# Designing a minibinder for an HPt domain

The target is an HPt domain-containing protein from Alphaproteobacteria. Its site poses a mixed chemical problem: leucines and aromatic rings lie among charged side chains, across helices and a loop. A binder has to cover greasy surface without stranding charges away from water or a partner.

Target sequence: MPHRLHKETPQLVAAFEKRLGNDKIELLSTADCLYASGSKVDFEVVRYIAHRIVGSARLFGCEDLTKPALDVQRLVENGADTDVVIQAVKKLADLIDRKLVEGIPGPDLSGLKLH

Starting binder, 67 residues in two helices: DEKEKIKELAKRAQEAIKYIEEYAKFKDEVYKEDGDPTIIKRYEAEAKEEREILELLRKLLSSALQQ

Computed backbone of the complex, before any changes:
């Protein structure tokens, strides 16, 4: 099991990168939907994405996404005005794009024995 | 220092797993109530991707705990 981790860690990072790319696209598309109608589902989509990012960003070396994602999550949970939510969503999406351009560092495996 | 890094890795993996699982449970509850088939199919596809990430995270966590 441990000797397979070096193959599977690149898979994990690639899967996270793919998920973040889709998150950016979905956040921006949903922001347009929030502007147009502001349905309950649109707010939950935004909150769902933000929640996953809050929980995983630090593991993958993207800690600077944590506060913007938490802001989105809390704004939705607290019933903030739709325009305020939209601006927070766009800020998060912009930062995701910057992280994808820079490259995702991935988990710090330096303490593990890898065979 | 290496022991500290292993503890941190396990902690972060556990946190990522927890947050993905918590929202998956919440999403299932919310979208069962909504009932729109198109939206449900989209979120089921996303849930499949998340389960693949969860599988890899659990392997990472297991490796960290076996050190």
């Amino acid at each position: 099991m441990p000797h397979r981790l070096h193959k599977e860690t690149p898979q994990l990072v690639a899967a996270f990168e793919k998920r973040l790319g889709n998150d950016k696209i979905e956040l921006l598309s949903t922001a347009d939907c929030l502007y147009a109608s502001g349905s309950k589902v649109d707010f939950e989509v935004v909150r769902y994405i933000a929640h996953r990012i809050v929980g995983s960003a630090r593991l993958f070396g993207c800690e600077d996404l944590t506060k913007p994602a938490l802001d989105v999550q809390r704004l939705v949970e607290n019933g903030a005005d739709t325009d305020v939510v939209i601006q927070a969503v766009k800020k998060l999406a912009d930062l995701i794009d910057r992280k994808l351009v820079e490259g995702i560092p991935g988990p710090d495996l330096s303490g593990l024995k890898l065979h | 220092d290496e022991k500290e890094k292993i503890k941190e890795l396990a902690k972060r993996a556990q946190e990522a797993i927890k947050y993905i699982e918590e929202y998956a449970k919440f999403k299932d509850e919310v979208y069962k109530e909504d009932g729109d088939p198109t939206i449900i199919k989209r979120y089921e596809a996303e849930a499949k991707e998340e389960r693949e990430i969860l599988e890899l995270l659990r392997k990472l966590l297991s490796s960290a705990l076996q050190q």

All structures and binding effects here are computed, not measured, and may be mistaken. Each trial edits the current lead, initially the starting binder. Edited positions always belong to the binder.

## Trial 1

E2 rests against target G111, and I20 has no steady contact. What do E2→M and I20→N do?

Prediction: The variant comes out ahead and becomes the current lead. M2 still meets G111, while N20 hydrogen-bonds to target R19 and S56 and lies against R52. An amide plausibly suits these polar neighbours, though either edit could be responsible.

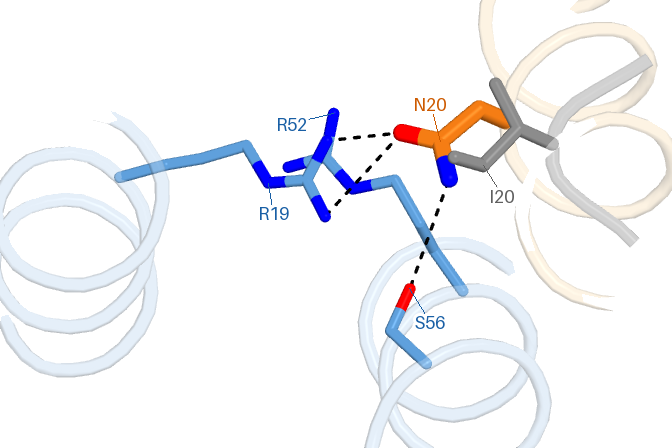
I20→N beside target R19, R52 and S56, with the old side chain gray, the new one orange and target residues blue. Only one of the repeated predictions is pictured each time, with dashes for its possible hydrogen bonds; a bond that most other predictions lack is treated as absent in the text.

## Trial 2

K5 hydrogen-bonds to target S110, and Y19 covers target H51, V54 and G55. How do K5→Y and Y19→L fare?

Prediction: The design is predicted to bind far worse. Y5 trades S110 for the backbone of target D108, and L19 misses V54. Leucine may cover this patch less well than a ring.

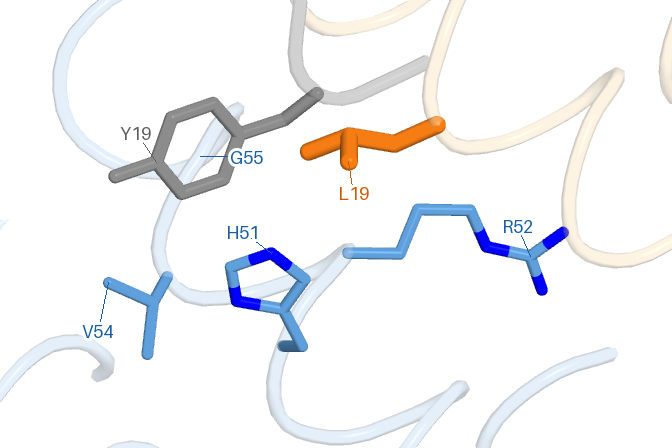
Y19→L with target H51, R52, V54 and G55.

## Trial 3

E50 forms a salt bridge with target R52, and I53 lies against target A15 and R19. What follows from E50→D and I53→E?

Prediction: This pair comes out ahead and is carried forward. D50 keeps its bridge, and E53 retains both contacts while adding a bridge to R19, which N20 stops hydrogen-bonding. The added charge pairing is a likely, though not isolated, cause.

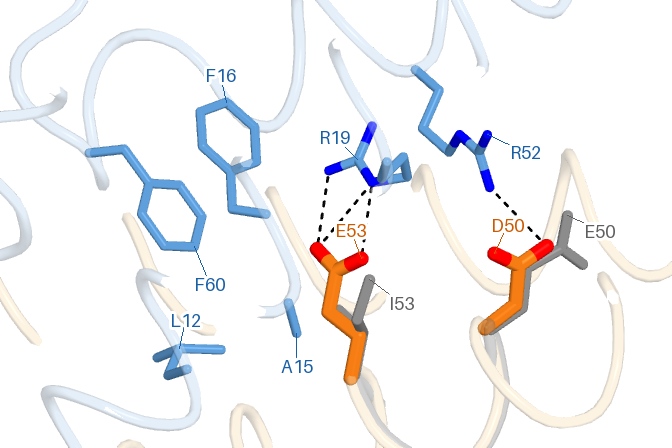
I53→E and E50→D near target A15, R19 and R52.

## Trial 4

K5 meets target S110 and G111, while Y23 rests on target Y48, I49 and R52. What about K5→S with Y23→W?

Prediction: The variant falls behind the current lead. W23 keeps the same neighbours, but S5 hardly reaches the loop. The lost hydrogen bond to S110 may be the cost.

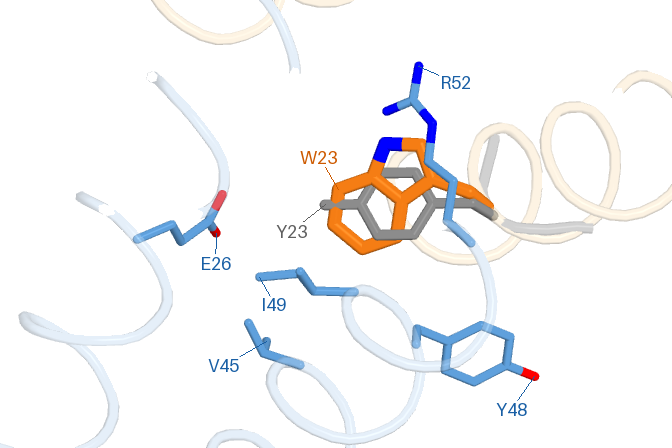
Y23→W against target Y48, I49 and R52.

## Trial 5

R12 lies along target R58 and L59, hydrogen-bonding to the R58 backbone, and N20 touches target R52. What happens with R12→L and N20→L?

Prediction: Little changes, and the current lead stays. L12 keeps both neighbours without the hydrogen bond, and L20 contacts target R19 and R52. Nonpolar contact seems an adequate substitute.

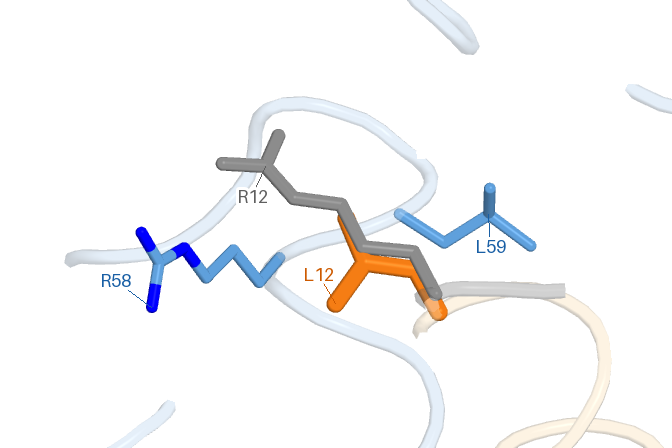
R12→L beside target R58 and L59.

## Trial 6

A13 grazes target L59, and Y31 hydrogen-bonds to target E26. Where do A13→F and Y31→H leave the design?

Prediction: It is predicted to bind worse. F13 reaches target L59 and P107, but H31 has no stable partner, and binder R12 and L60 each lose a contact. The new ring may crowd its neighbours, or the E26 bond may be missed.

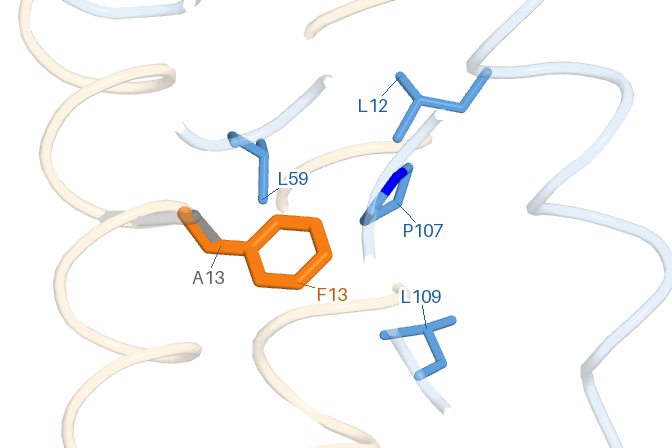
A13→F near target L12, L59, P107 and L109.

## Trial 7

Y31 bonds to target E26, and L56 sits against target E8, Q11 and L12. What is the effect of Y31→F and L56→Q?

Prediction: The pair comes out behind, and the binder shifts. F31, lacking a hydroxyl, meets target V41 and E44 instead, while Q56 retains only target L12. Losing either the hydrogen bond or leucine's greasy surface could explain it.

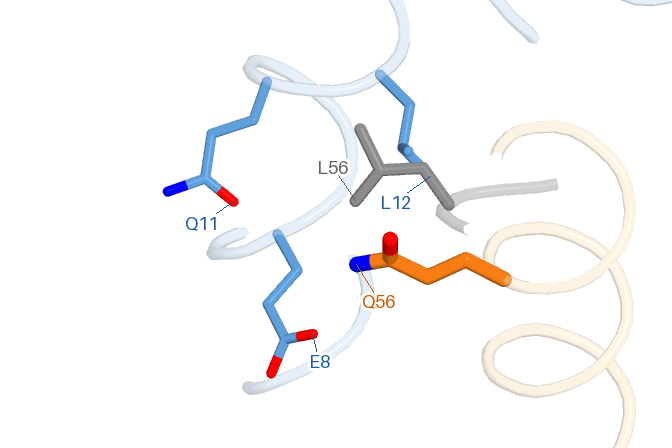
L56→Q with target E8, Q11 and L12.

## Trial 8

V30 brushes target V41, and K59 bridges to target E8 while lying near the like-charged target R4. How do V30→K and K59→Y compare?

Prediction: They fall far behind. K30 finds no steady partner, and Y59 only skims target M1 and R4. The lost salt bridge is a possible cause.

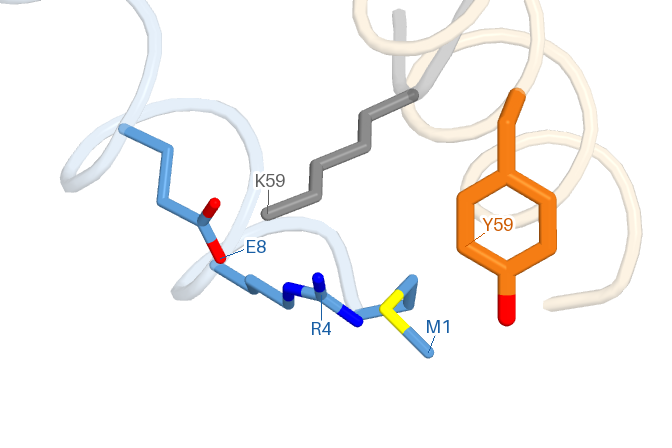
K59→Y near target M1, R4 and E8.

## Trial 9

L57 contacts target L12, and S63 contacts target L5. What comes of L57→D and S63→G?

Prediction: The design is predicted to bind far worse. Both contacts fade, the binder moves, and its A16 loses a backbone hydrogen bond with target G55. A carboxylate is probably costly among leucines, and glycine may loosen the helix.

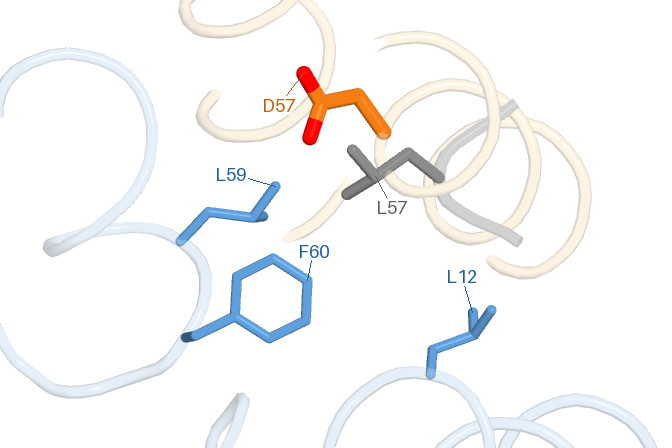
L57→D among target L12, L59 and F60.

## Trial 10

A16 shares a backbone hydrogen bond with target G55, and L60 touches target L59 and P107. What do A16→E and L60→R bring?

Prediction: The variant ends up far behind, with no reliable placement on the target. There are no new contacts to interpret, but the edits put large, charged side chains at a close backbone approach and a nonpolar patch.

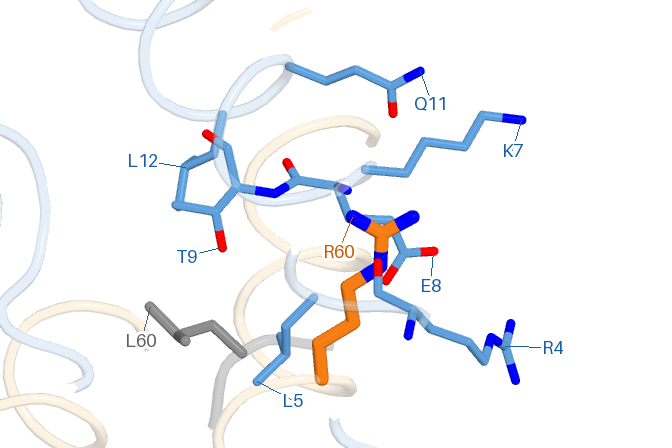
L60→R laid onto the earlier design's pose, near target L5, E8 and L12.

## Trial 11

Y19 spans target H51, R52, V54 and G55, and L60 meets target L59 and P107. What if the edits are Y19→N and L60→R?

Prediction: Binding is predicted to be far worse, with the binder displaced. N19 hydrogen-bonds to H51 but gives up R52 and V54, and R60 moves to target L114. New hydrogen bonds apparently cannot repay the lost packing.

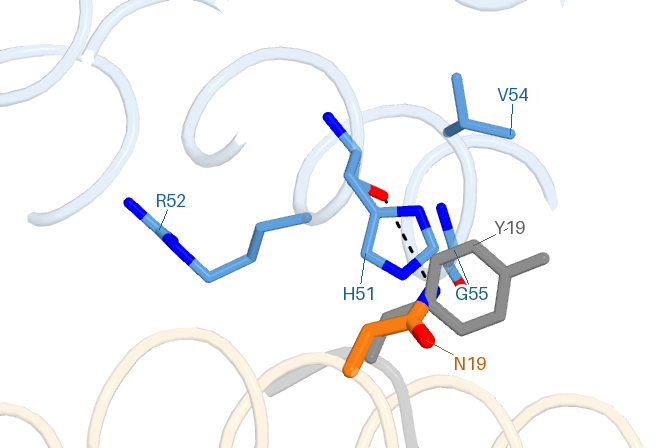
Y19→N with target H51, R52, V54 and G55.

## Trial 12

K5 hydrogen-bonds to target S110, and E22 to target H51. How does the design respond to K5→L and E22→R?

Prediction: It drops far behind and changes position. L5 rests on target L112, while R22 has no lasting contact. Both hydrogen bonds vanish, and arginine may be unwelcome near the target's basic residues.

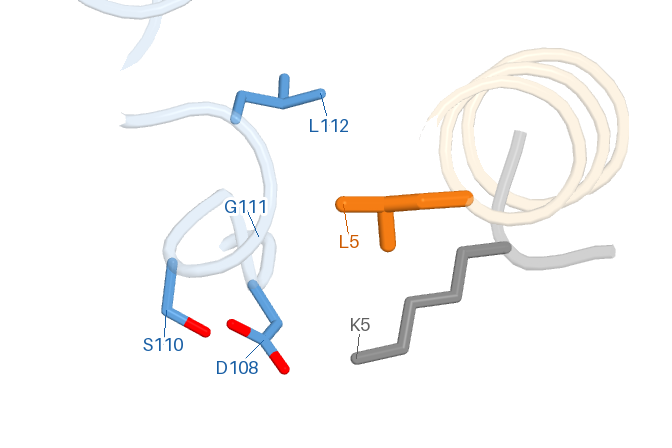
K5→L beside target D108, S110, G111 and L112.

## Trial 13

M2 now only brushes target G111, while Q67 touches target L112 and bonds to the K113 backbone. What results from M2→H and Q67→A?

Prediction: The variant is about level and is not kept. H2 gains a hydrogen bond to the G111 backbone, while A67 scarcely reaches L112. The changes may cancel, or the binder's ends may matter little.

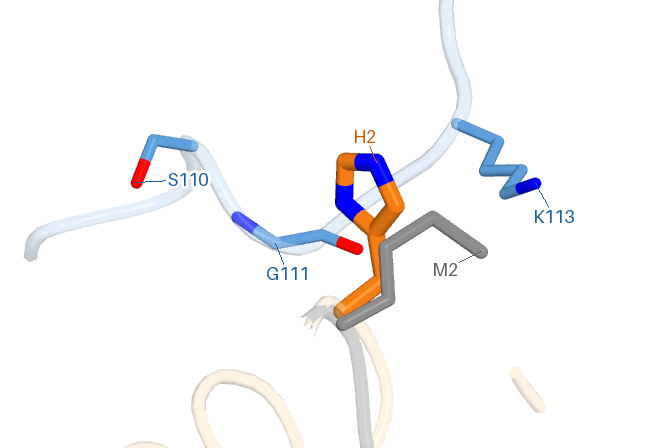
M2→H near target S110, G111 and K113.

## Trial 14

K5 contacts target S110 and G111, and L60 contacts target L59 and P107. What do K5→L and L60→R do together?

Prediction: The design is predicted to bind far worse, and no dependable pose emerges. L60→R has now fared badly with three different partner edits, which suggests that arginine suits this patch poorly, though K5→L is also suspect.

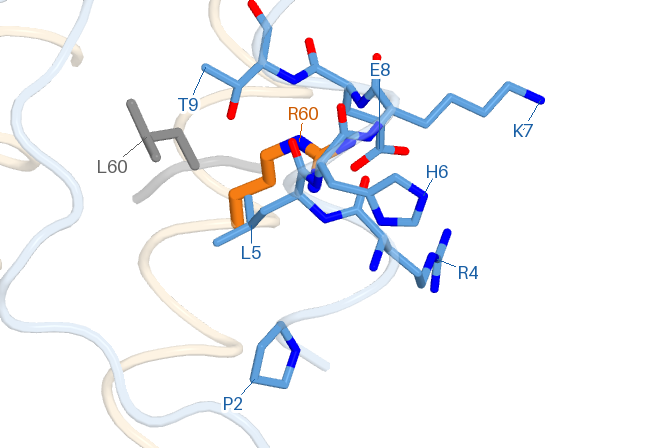
L60→R laid onto the earlier design's pose, near target R4, L5 and E8.

## Trial 15

A64 grazes target L112, and Q66 grazes target M1. What is the outcome of A64→L and Q66→A?

Prediction: The variant comes out ahead and becomes the current lead. L64 still only grazes L112, and A66 has no steady contact, so neither explains the gain directly. Elsewhere, binder K5 gains a salt bridge to target D108 and binder L9 leaves target L109 and L112, but similar rearrangements also accompany losing edits.

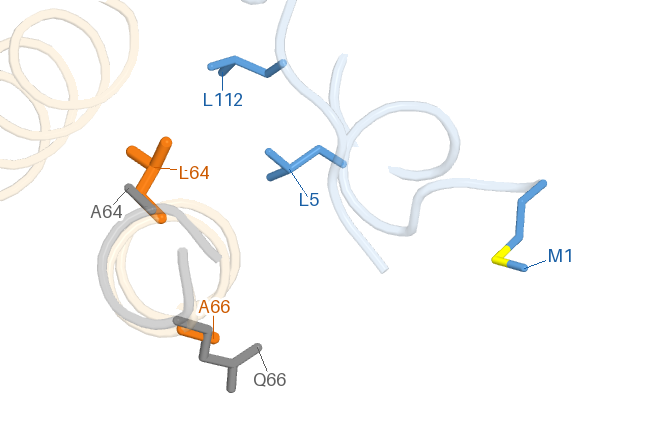
A64→L and Q66→A near target M1, L5 and L112.

## Trial 16

R12 lies near the like-charged target R58 and bonds to its backbone, while L60 now touches target L5 and L59. How do R12→L and L60→V fare?

Prediction: They roughly tie with the current lead, which stays. Binder L12 still meets R58 and L59, and V60 settles against target E8 and L12. A smaller nonpolar residue seems acceptable at 60. The A16 backbone bond and K59 salt bridge disappear without a clear net penalty.

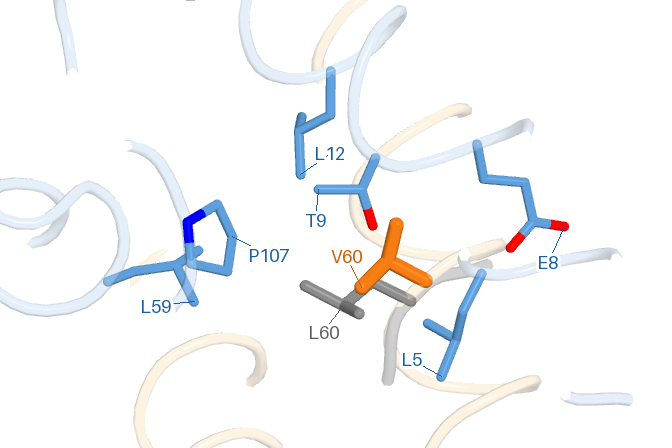
L60→V among target L5, E8, L12 and L59.

## Trial 17

R12 contacts target R58 and L59, and Q67 rests on target L114. What about R12→L with Q67→L?

Prediction: Neither design pulls ahead, so the edits are dropped. Binder L12 keeps its neighbours, and L67 skims target L5, L112 and K113. At position 12, relief from charge repulsion may offset the lost hydrogen bond.

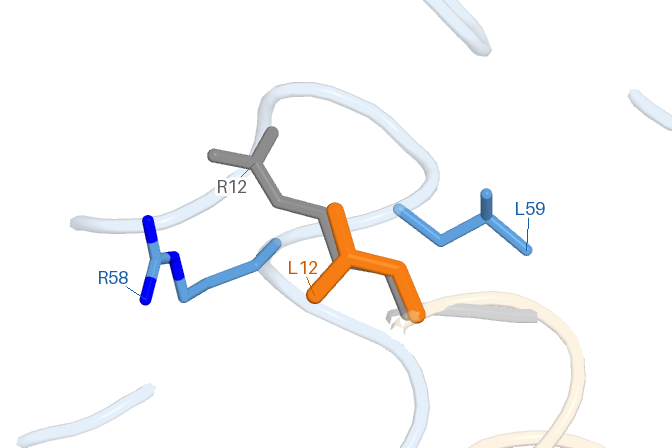
R12→L against target R58 and L59.

## Trial 18

K27 forms a salt bridge with target E26, and L56 lies against target Q11 and L12. What follows from K27→Y and L56→V?

Prediction: The variant is predicted to bind far worse. Y27 has no stable contact, and V56 reaches only target L12. The missing bridge, valine's shorter reach and its weaker helix preference could all contribute.

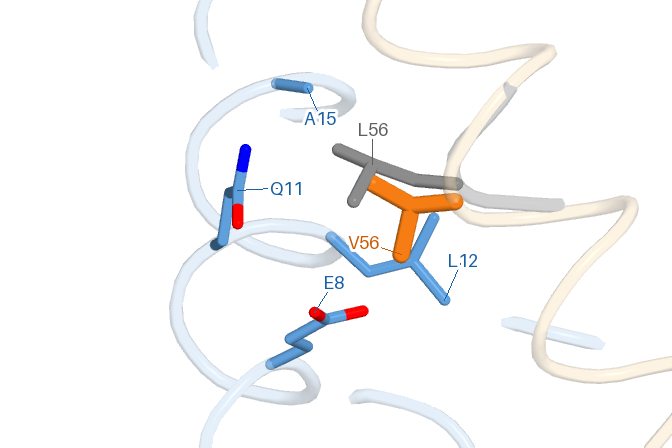
L56→V with target E8, Q11, L12 and A15.

## What this target wants from a binder

The best design carries E2→M, I20→N, E50→D, I53→E, A64→L and Q66→A. It is predicted to bind far better than the start, with a confidently modelled interface.

Final sequence: DMKEKIKELAKRAQEAIKYNEEYAKFKDEVYKEDGDPTIIKRYEAEAKEDREELELLRKLLSSLLAQ

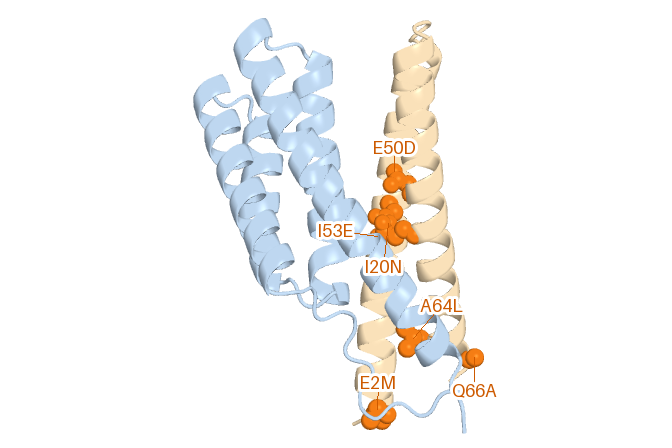
The final complex, with the target pale blue, the binder pale orange and side chains that differ from the start as orange spheres.

Because edits come in pairs, single-position lessons are inferences. The predictions favor a nonpolar centre: binder L56 and L57 against target L12, and leucine or valine at 60. On the first helix they favor a small residue at 16 beside target G55, and tyrosine at 19 over target H51, V54 and G55. Binder Y23 and F26, which are aromatic too, cover target Y48.

Around this centre, they favor matched polar partners: acids at binder 50 and 53 for target R52 and R19, and at 22 for target H51. Lysines at 5, 27 and 59 pair with target D108, E26 and E8, respectively. Binder positions 2, 12, 20 and 67 appear more tolerant.

The predictions argue against charges at binder 16, 57 or 60, smaller side chains at 19, a shorter or polar one at 56, and replacing K5 or Y31.